# Minibinder variants against a HIT domain-containing protein

The target was a HIT domain-containing protein from Chloroflexota.

Target sequence: MFEHLNSILPVNRLYETSLLLAFYHPKPVYPIHILIVPKKAIRDLARLADQPDLYRSELMEDVLRCVREMVFRMNLEKLGYRLIVNGGSYQEVGELHFHLVSGEHSPK

Starting binder sequence: SRRKEIEKEIEKILDFAYDPLSKEERKALIKIIADIVSLGSGEAFQKYLEKAAKENGFSKEMTRDIKQIVFELAFLFSSN

Predicted complex (target, then binder):
Amino acid sequence: MFEHLNSILPVNRLYETSLLLAFYHPKPVYPIHILIVPKKAIRDLARLADQPDLYRSELMEDVLRCVREMVFRMNLEKLGYRLIVNGGSYQEVGELHFHLVSGEHSPK
Amino acid sequence: SRRKEIEKEIEKILDFAYDPLSKEERKALIKIIADIVSLGSGEAFQKYLEKAAKENGFSKEMTRDIKQIVFELAFLFSSN
């Protein structure tokens, strides 16, 4: 049915590699709130250790490069930033993802 | 219903699609995305998405777009 379509969204990605994509959180609780999401399904951080060594190291290098690019692009070195990975009961969505955040936390 | 709310959010996203969708394509895509999101937090979104991609002929780029949509919707409809 959809073989004739290449894509269905405008380009709204902050960063993309063959292994991950990064975009703004749709319900941010920080002034800067970015989601970094692996393209491969991995349940959580602990399950990342079960992945092949090459995949794990390449993914984490891509995460670090994404963070570096956002830090430079958005002046986060001056503002301050955190990279957060939630595990266990803190994990809201059941696929591994990272939050790159800056500024005051504003719950709800 | 929660399903109807999910479908409304998908409609909003598709209103800004790059490619014009037929009525049939739009309806099918809403169902596919809503089904994936309705699996709930912690389910194998990727497994269902890969199956849907094969069955419906999604390109790599379209599959990437749908994964982003599914993640955004999962955060919008998760318990806060």

All structures and binding outcomes described here were computed, and none were measured.

## Trial 1: E72Y

Predicted affinity following E72Y turned out lower than for the starting design, which remained the incumbent. In binder helix 4, Glu72 had rested against target Phe23 and Pro26. Tyrosine kept Pro26 but exchanged Phe23 for Leu9 and Val11. The binder shifted, and its Glu25 lost hold of the target's N-terminus, suggesting that the ring could not fit without disturbing distant contacts.

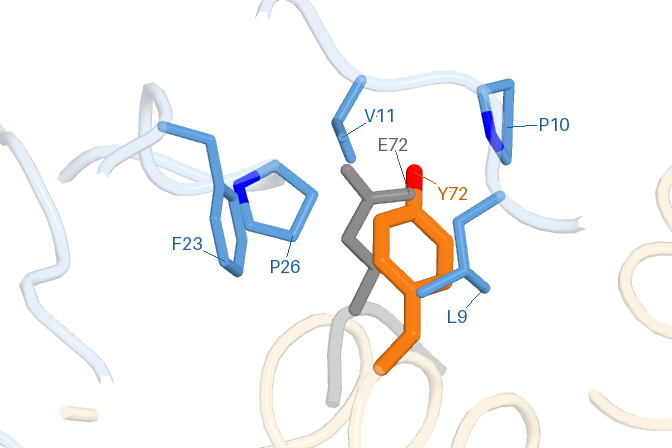
E72Y near target Leu9, Val11, Phe23 and Pro26, with the old side chain gray, the new one orange and target residues blue. Dashes in these pictures mark polar contacts in a single prediction; some don't hold up in repeat predictions, and the text doesn't count them.

## Trial 2: I66Y

As a result of I66Y, much of the predicted affinity was lost. Binder Ile66, in helix 4, had only grazed target Ile8, yet the tyrosine variant could not be placed reliably on the target. So slight a contact did not explain the loss; the larger ring may have disrupted the binder's own packing.

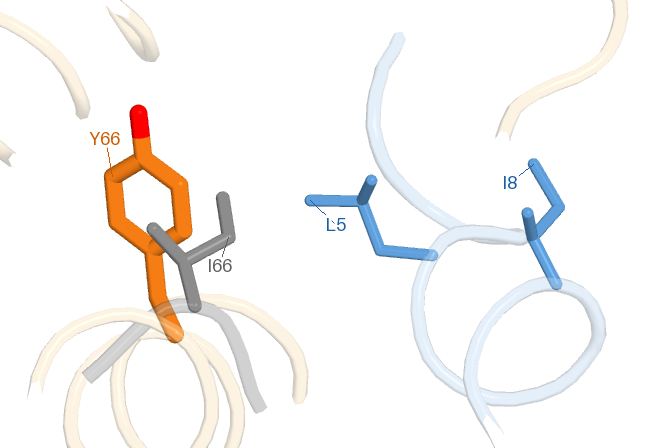
I66Y beside target Leu5 and Ile8.

## Trial 3: E61L

The bottom line on E61L was far poorer predicted binding. Binder Glu61, early in helix 4, had lain just within reach of target Asn6, and with leucine no dependable binding arrangement emerged. A hydrophobic side chain may have been a poor match for this polar edge of the site.

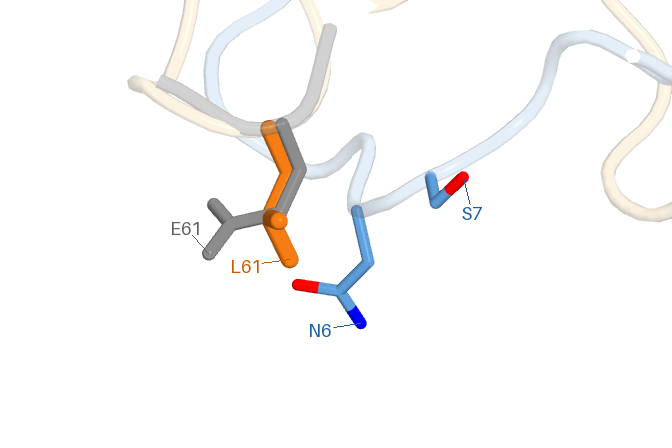
E61L beside target Asn6 and Ser7.

## Trial 4: L29I

With L29I in place, the target was predicted to be engaged about as well as by the incumbent, and the mutation was not kept. Both side chains lay against target Phe2 from binder helix 2. Moving the branch point preserved size and hydrophobicity, which apparently sufficed beside this aromatic ring.

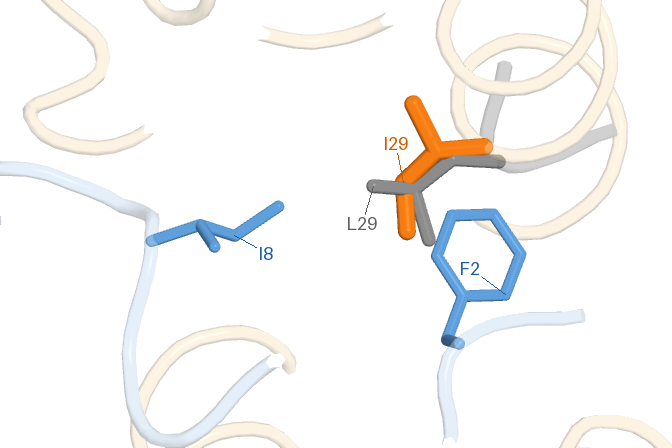
L29I with target Phe2 and Ile8.

## Trial 5: E72L

Under E72L, computed affinity for the target went down. Leucine touched target Phe23 and Pro26 just as glutamate had, but binder Arg64 lost its packing against target Arg13 and came near the like charge of target Lys39. Since tyrosine had also fared worse, glutamate's charge or flexibility may have helped to position helix 4.

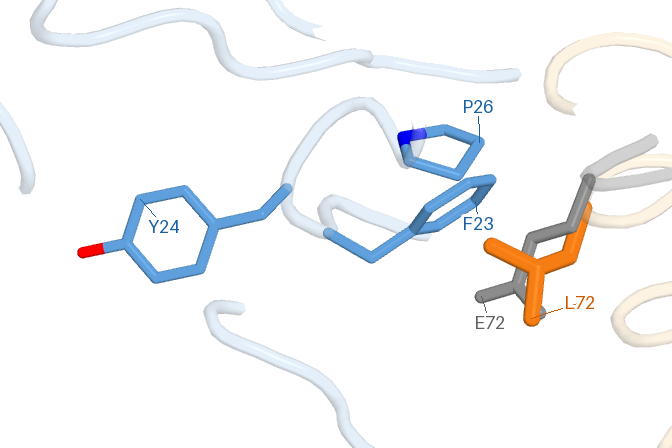
E72L with target Phe23, Tyr24 and Pro26.

## Trial 6: F75I

F75I seemed to leave predicted affinity about where it was, so the incumbent stood. From helix 4, binder Phe75 had reached target His25, Pro26, Leu35, Glu92, Val93, His97 and His99. The smaller isoleucine retained only Pro26 and Val93. New contacts from binder Tyr18 and Leu21 to target Ile8 may have made up the difference.

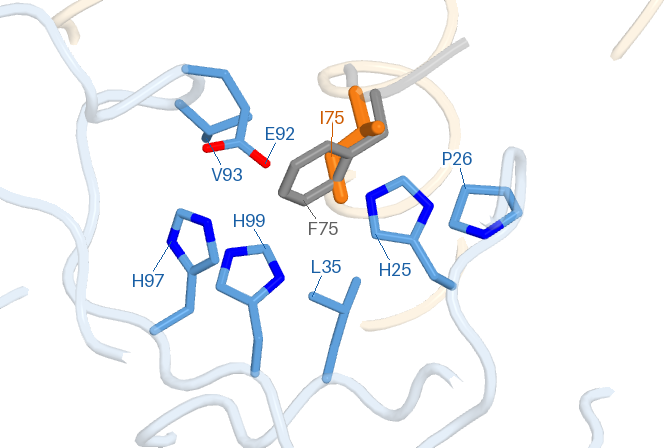
F75I among target His25, Pro26, Leu35, Val93 and His97.

## Trial 7: S79P

Modelled affinity following S79P turned out higher, and this variant became the incumbent. Ser79, in the binder's C-terminal loop, had made no consistent target contact. Pro79 formed a backbone hydrogen bond to target His25, and binder Asn80 gained backbone hydrogen bonding to target Glu92. Proline restricts backbone rotation and plausibly held the tail in a suitable shape, outweighing a lost salt bridge between binder Lys67 and target Glu95.

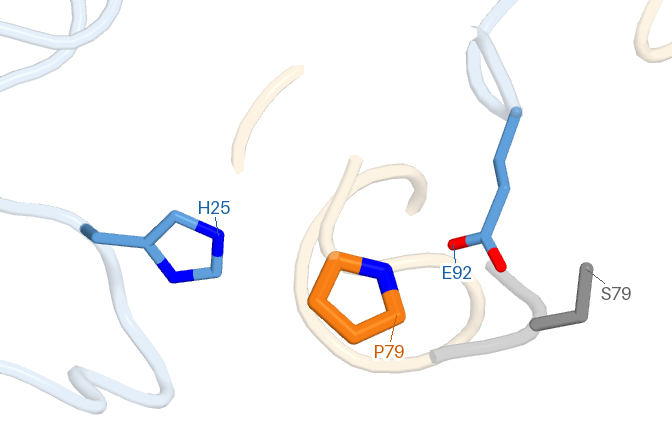
S79P near target His25 and Glu92, with the old binder laid onto the new pose.

## Trial 8: D19E/E25W/L29Y

As a result of D19E/E25W/L29Y, predicted affinity fell far below that of the S79P incumbent. Binder loop residue Asp19 had touched target Leu5. In helix 2, Glu25 and Leu29 had both met target Phe2, with Glu25 also hydrogen bonding to target His4. The variant had no convincing placement. Two bulky rings may have crowded Phe2, although no mutation was tested separately.

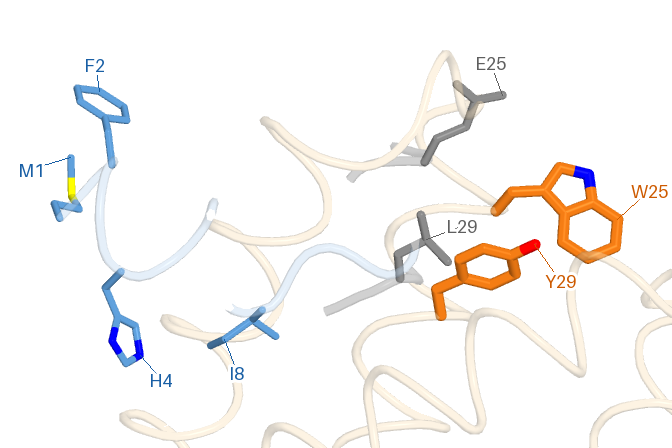
E25W and L29Y around target Met1, Phe2, His4 and Ile8.

## Trial 9: E61Q

For E61Q, the bottom line was poorer predicted binding. Glutamine made fuller contact with target Asn6 and reached Ser7, but binder Arg64 slipped off target Arg13 and approached the positive charge of target Lys39. Both replacements of Glu61 removed a negative charge and both did worse, so that charge may have mattered more than direct packing.

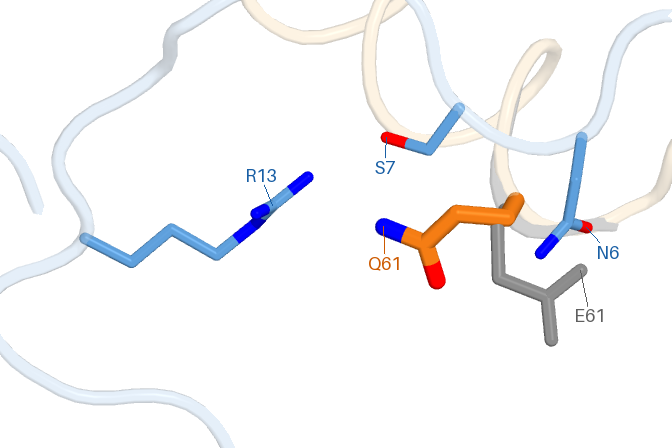
E61Q with target Asn6, Ser7 and Arg13.

## Trial 10: K67L

With K67L in place, modelled binding roughly matched that of the incumbent, which was retained. Lys67 in binder helix 4 had only brushed target Lys39, whereas leucine settled against target Leu21 and Lys39 and removed a possible charge repulsion. Lost hydrogen bonds, from binder Gln68 to target Arg13 and binder Pro79 to target His25, may have cancelled the benefit.

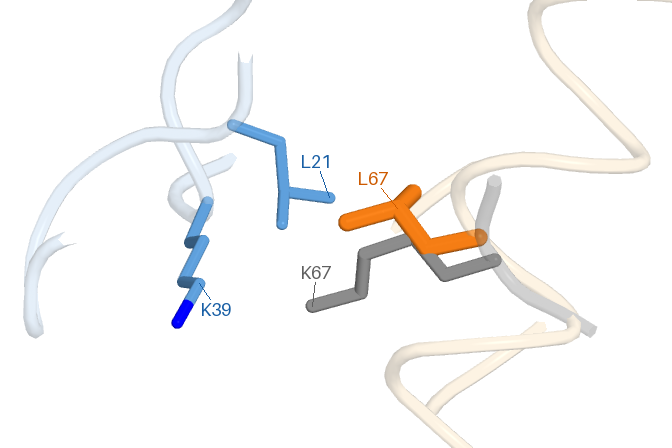
K67L beside target Leu21 and Lys39.

## Trial 11: E24K/E43D/Q68N

Under E24K/E43D/Q68N, predicted affinity went down sharply, and the binder's position became uncertain. Binder Glu24 in helix 2 had contacted target Met1, while Glu43 in helix 3 had skimmed target Gly94 and Glu95. Gln68 in helix 4 had lain against target Val11 and Phe23, hydrogen bonding to Arg13 and the Asn12 backbone. The shorter asparagine might not have spanned those distances, but its effect could not be separated from the others.

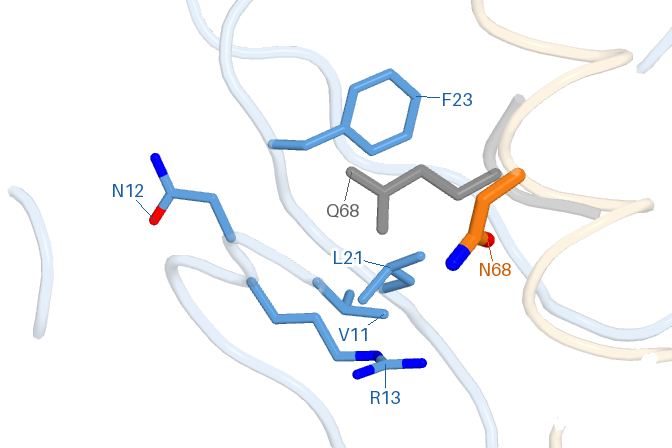
Q68N among target Val11, Asn12, Arg13 and Phe23.

## Trial 12: F58N

F58N appeared to leave computed affinity far lower. Binder Phe58, in the loop before helix 4, had packed against target Phe2, and the asparagine variant yielded no trustworthy complex. A small polar amide cannot supply the nonpolar surface of a phenyl ring, which probably helped to shelter Phe2 and perhaps supported the binder's fold.

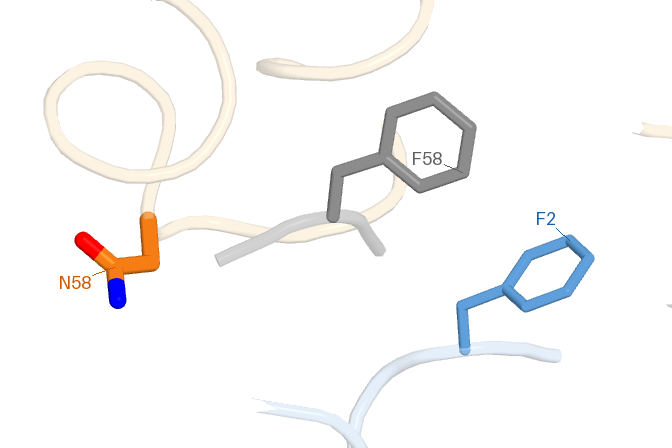
F58N beside target Phe2, with the variant laid onto the earlier design's pose.

## Trial 13: F75L

Predicted affinity following F75L turned out lower. Leucine kept the ring's contacts with target Pro26, Leu35 and Val93 and added His25, but no longer reached His97. Isoleucine had also given up His97 without a penalty, though before S79P was present. The contacts therefore did not settle why leucine did worse.

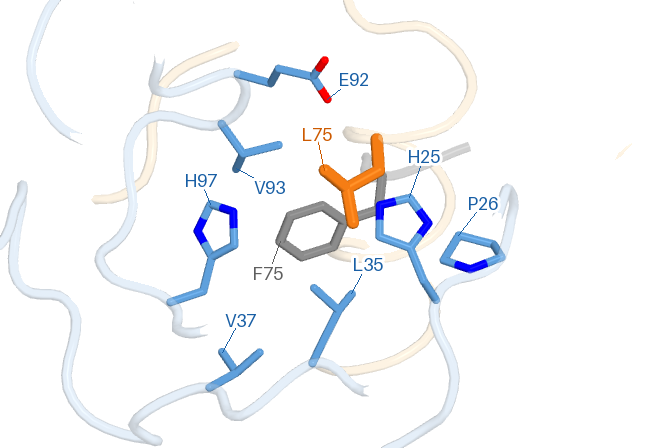
F75L among target His25, Pro26, Leu35, Val93 and His97.

## Trial 14: M62D/F71R/S78N

As a result of M62D/F71R/S78N, computed affinity declined. In binder helix 4, Met62 had covered target Phe2, Leu5 and Ile8; aspartate hydrogen bonded to the nearby target backbone but packed only against Leu5. Binder Arg71 kept phenylalanine's contact with target Val37 and traded Glu95 for Phe23, while loop position 78 stayed peripheral. Placing charges against hydrophobic surfaces was a plausible cost, though not traceable to one mutation.

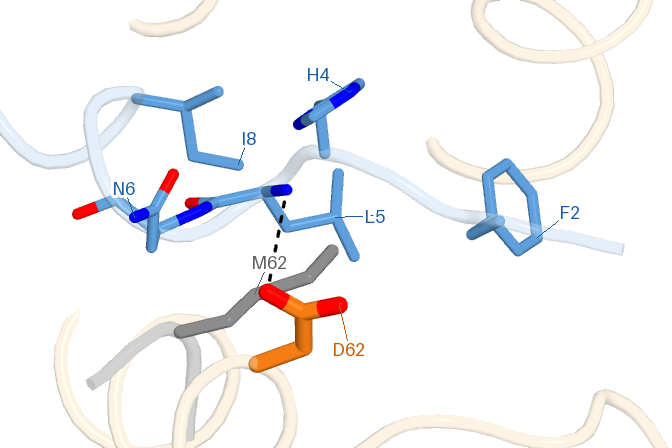
M62D with target Phe2, Leu5, Asn6 and Ile8.

## Trial 15: D19L/N56M/E72L

The net result of D19L/N56M/E72L was far poorer predicted binding, with no well-defined complex. Binder Asn56 in helix 3 had held target Phe2 through packing and a backbone hydrogen bond, while Asp19 and Glu72 had met target Leu5 and Phe23, respectively. E72L alone had done less harm in the starting design, so the other mutations may have added to the damage.

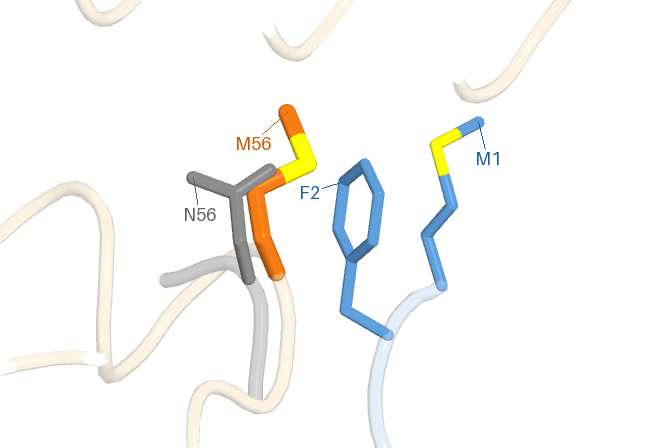
N56M beside target Met1 and Phe2.

## Trial 16: D19E/F45R/K67L

With D19E/F45R/K67L in place, the target was predicted to be engaged better than by the incumbent, and all three mutations were carried forward with S79P. The longer Glu19 contacted target Ile8 where aspartate had met Leu5. In binder helix 3, Phe45 had rested on target Val93 and Glu95, whereas arginine only grazed Glu95. Binder Leu67 again lay against target Leu21 and Lys39. K67L alone had been neutral, so the gain appeared to require at least one of its partners.

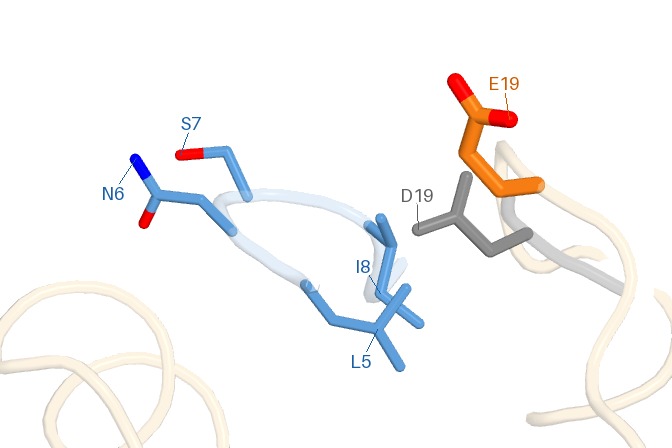
D19E alongside target Leu5, Asn6, Ser7 and Ile8.

## Trial 17: L76P

Under L76P, expected affinity dropped far below that of the new incumbent. Binder Leu76, late in helix 4, had packed against target Pro26 and Lys27 and made a backbone hydrogen bond to Lys27. Proline managed only glancing contacts. It lacks the amide hydrogen used in helical bonding, so it probably distorted the helix, in contrast to its effect at loop position 79.

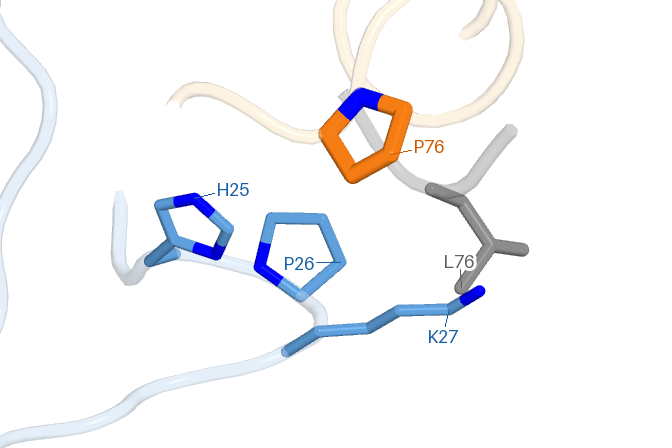
L76P near target His25, Pro26 and Lys27.

## Trial 18: N56Y/F58R/E72Q

N56Y/F58R/E72Q seemed to leave predicted affinity much lower. Binder Asn56 and Phe58 had both held target Phe2, but neither replacement maintained a target contact, and binder Glu25 and Ala28 also came away from Phe2. Gln72 still met target Phe23 as glutamate had. Breakup of the cluster around Phe2 was the likeliest explanation, although the mutations were not isolated.

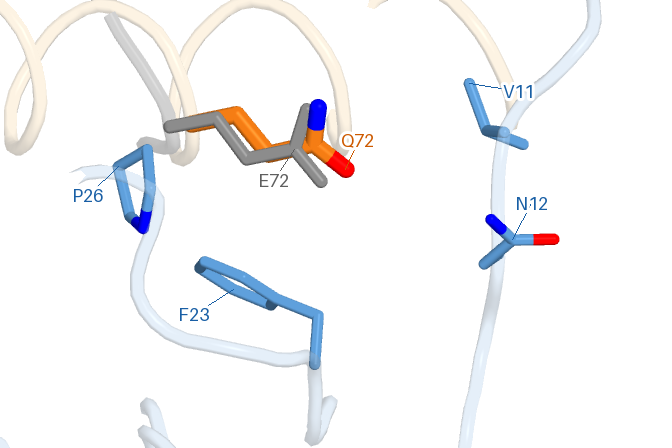
E72Q with target Val11, Asn12, Phe23 and Pro26.

## Trial 19: A74L

Predicted affinity following A74L turned out higher, and the mutation was kept. Ala74 in binder helix 4 had scarcely reached target Val93, whereas leucine packed against it, presumably filling a gap with hydrophobic surface. Binder Arg45 also gained a salt bridge to target Glu95, which may have contributed, although binder Gly42 lost its backbone hydrogen bond to that residue.

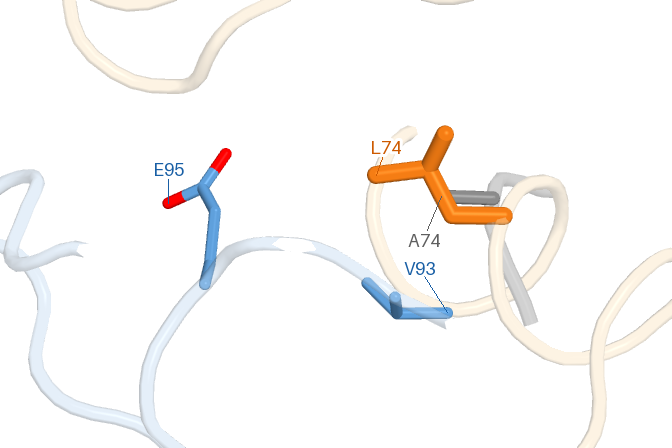
A74L beside target Val93 and Glu95.

## D19E/F45R/K67L/A74L/S79P and what the target wanted

The best design overall carried D19E/F45R/K67L/A74L/S79P. It ranked far above the start in predicted binding, and its interface was modelled with confidence.

Final binder sequence: SRRKEIEKEIEKILDFAYEPLSKEERKALIKIIADIVSLGSGEARQKYLEKAAKENGFSKEMTRDILQIVFELLFLFSPN

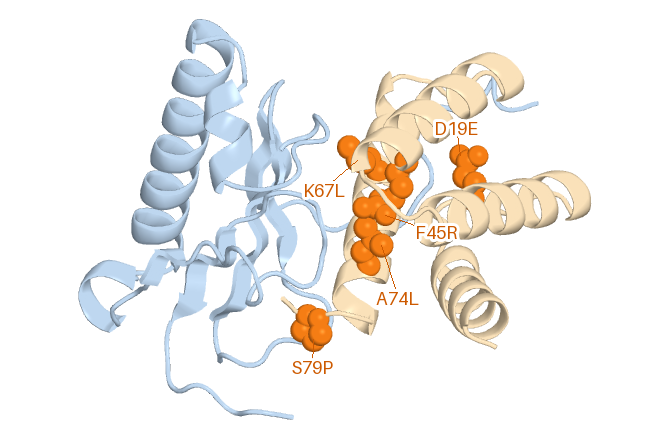
The whole final complex, with the target pale blue, the binder pale orange and side chains that differ from the start as orange spheres.

The predictions favored a binder that enclosed target Phe2 with Glu25, Ala28, Leu29, Asn56, Phe58 and Met62. An aromatic ring suited position 58, and either leucine or isoleucine served at 29. Nearby, binder Ile13, Phe16, Tyr18, Glu19 and Leu21 covered the target's hydrophobic stretch from Ile8 to Pro10.

Helix 4 carried much of the remaining interface. Its early part offered polar partners: binder Arg64 and Asp65 formed salt bridges with target Glu16 and Arg13, respectively, and Gln68 bonded to the target backbone. Further along, the favored design was largely hydrophobic, with Phe71 on target Phe23 and Val37, Leu74 on target Val93, and Phe75 and Leu76 on target Pro26. Leucine at 74 and proline at loop position 79 each improved predicted binding as single mutations, whereas Glu19, Arg45 and Leu67 were favored only as a group.

The predictions argued against replacing binder Glu61 or Glu72 with the neutral residues tried, putting tyrosine at 66, or introducing proline within the helix at 76. Every combination that altered the binder residues surrounding target Phe2 also lowered predicted binding.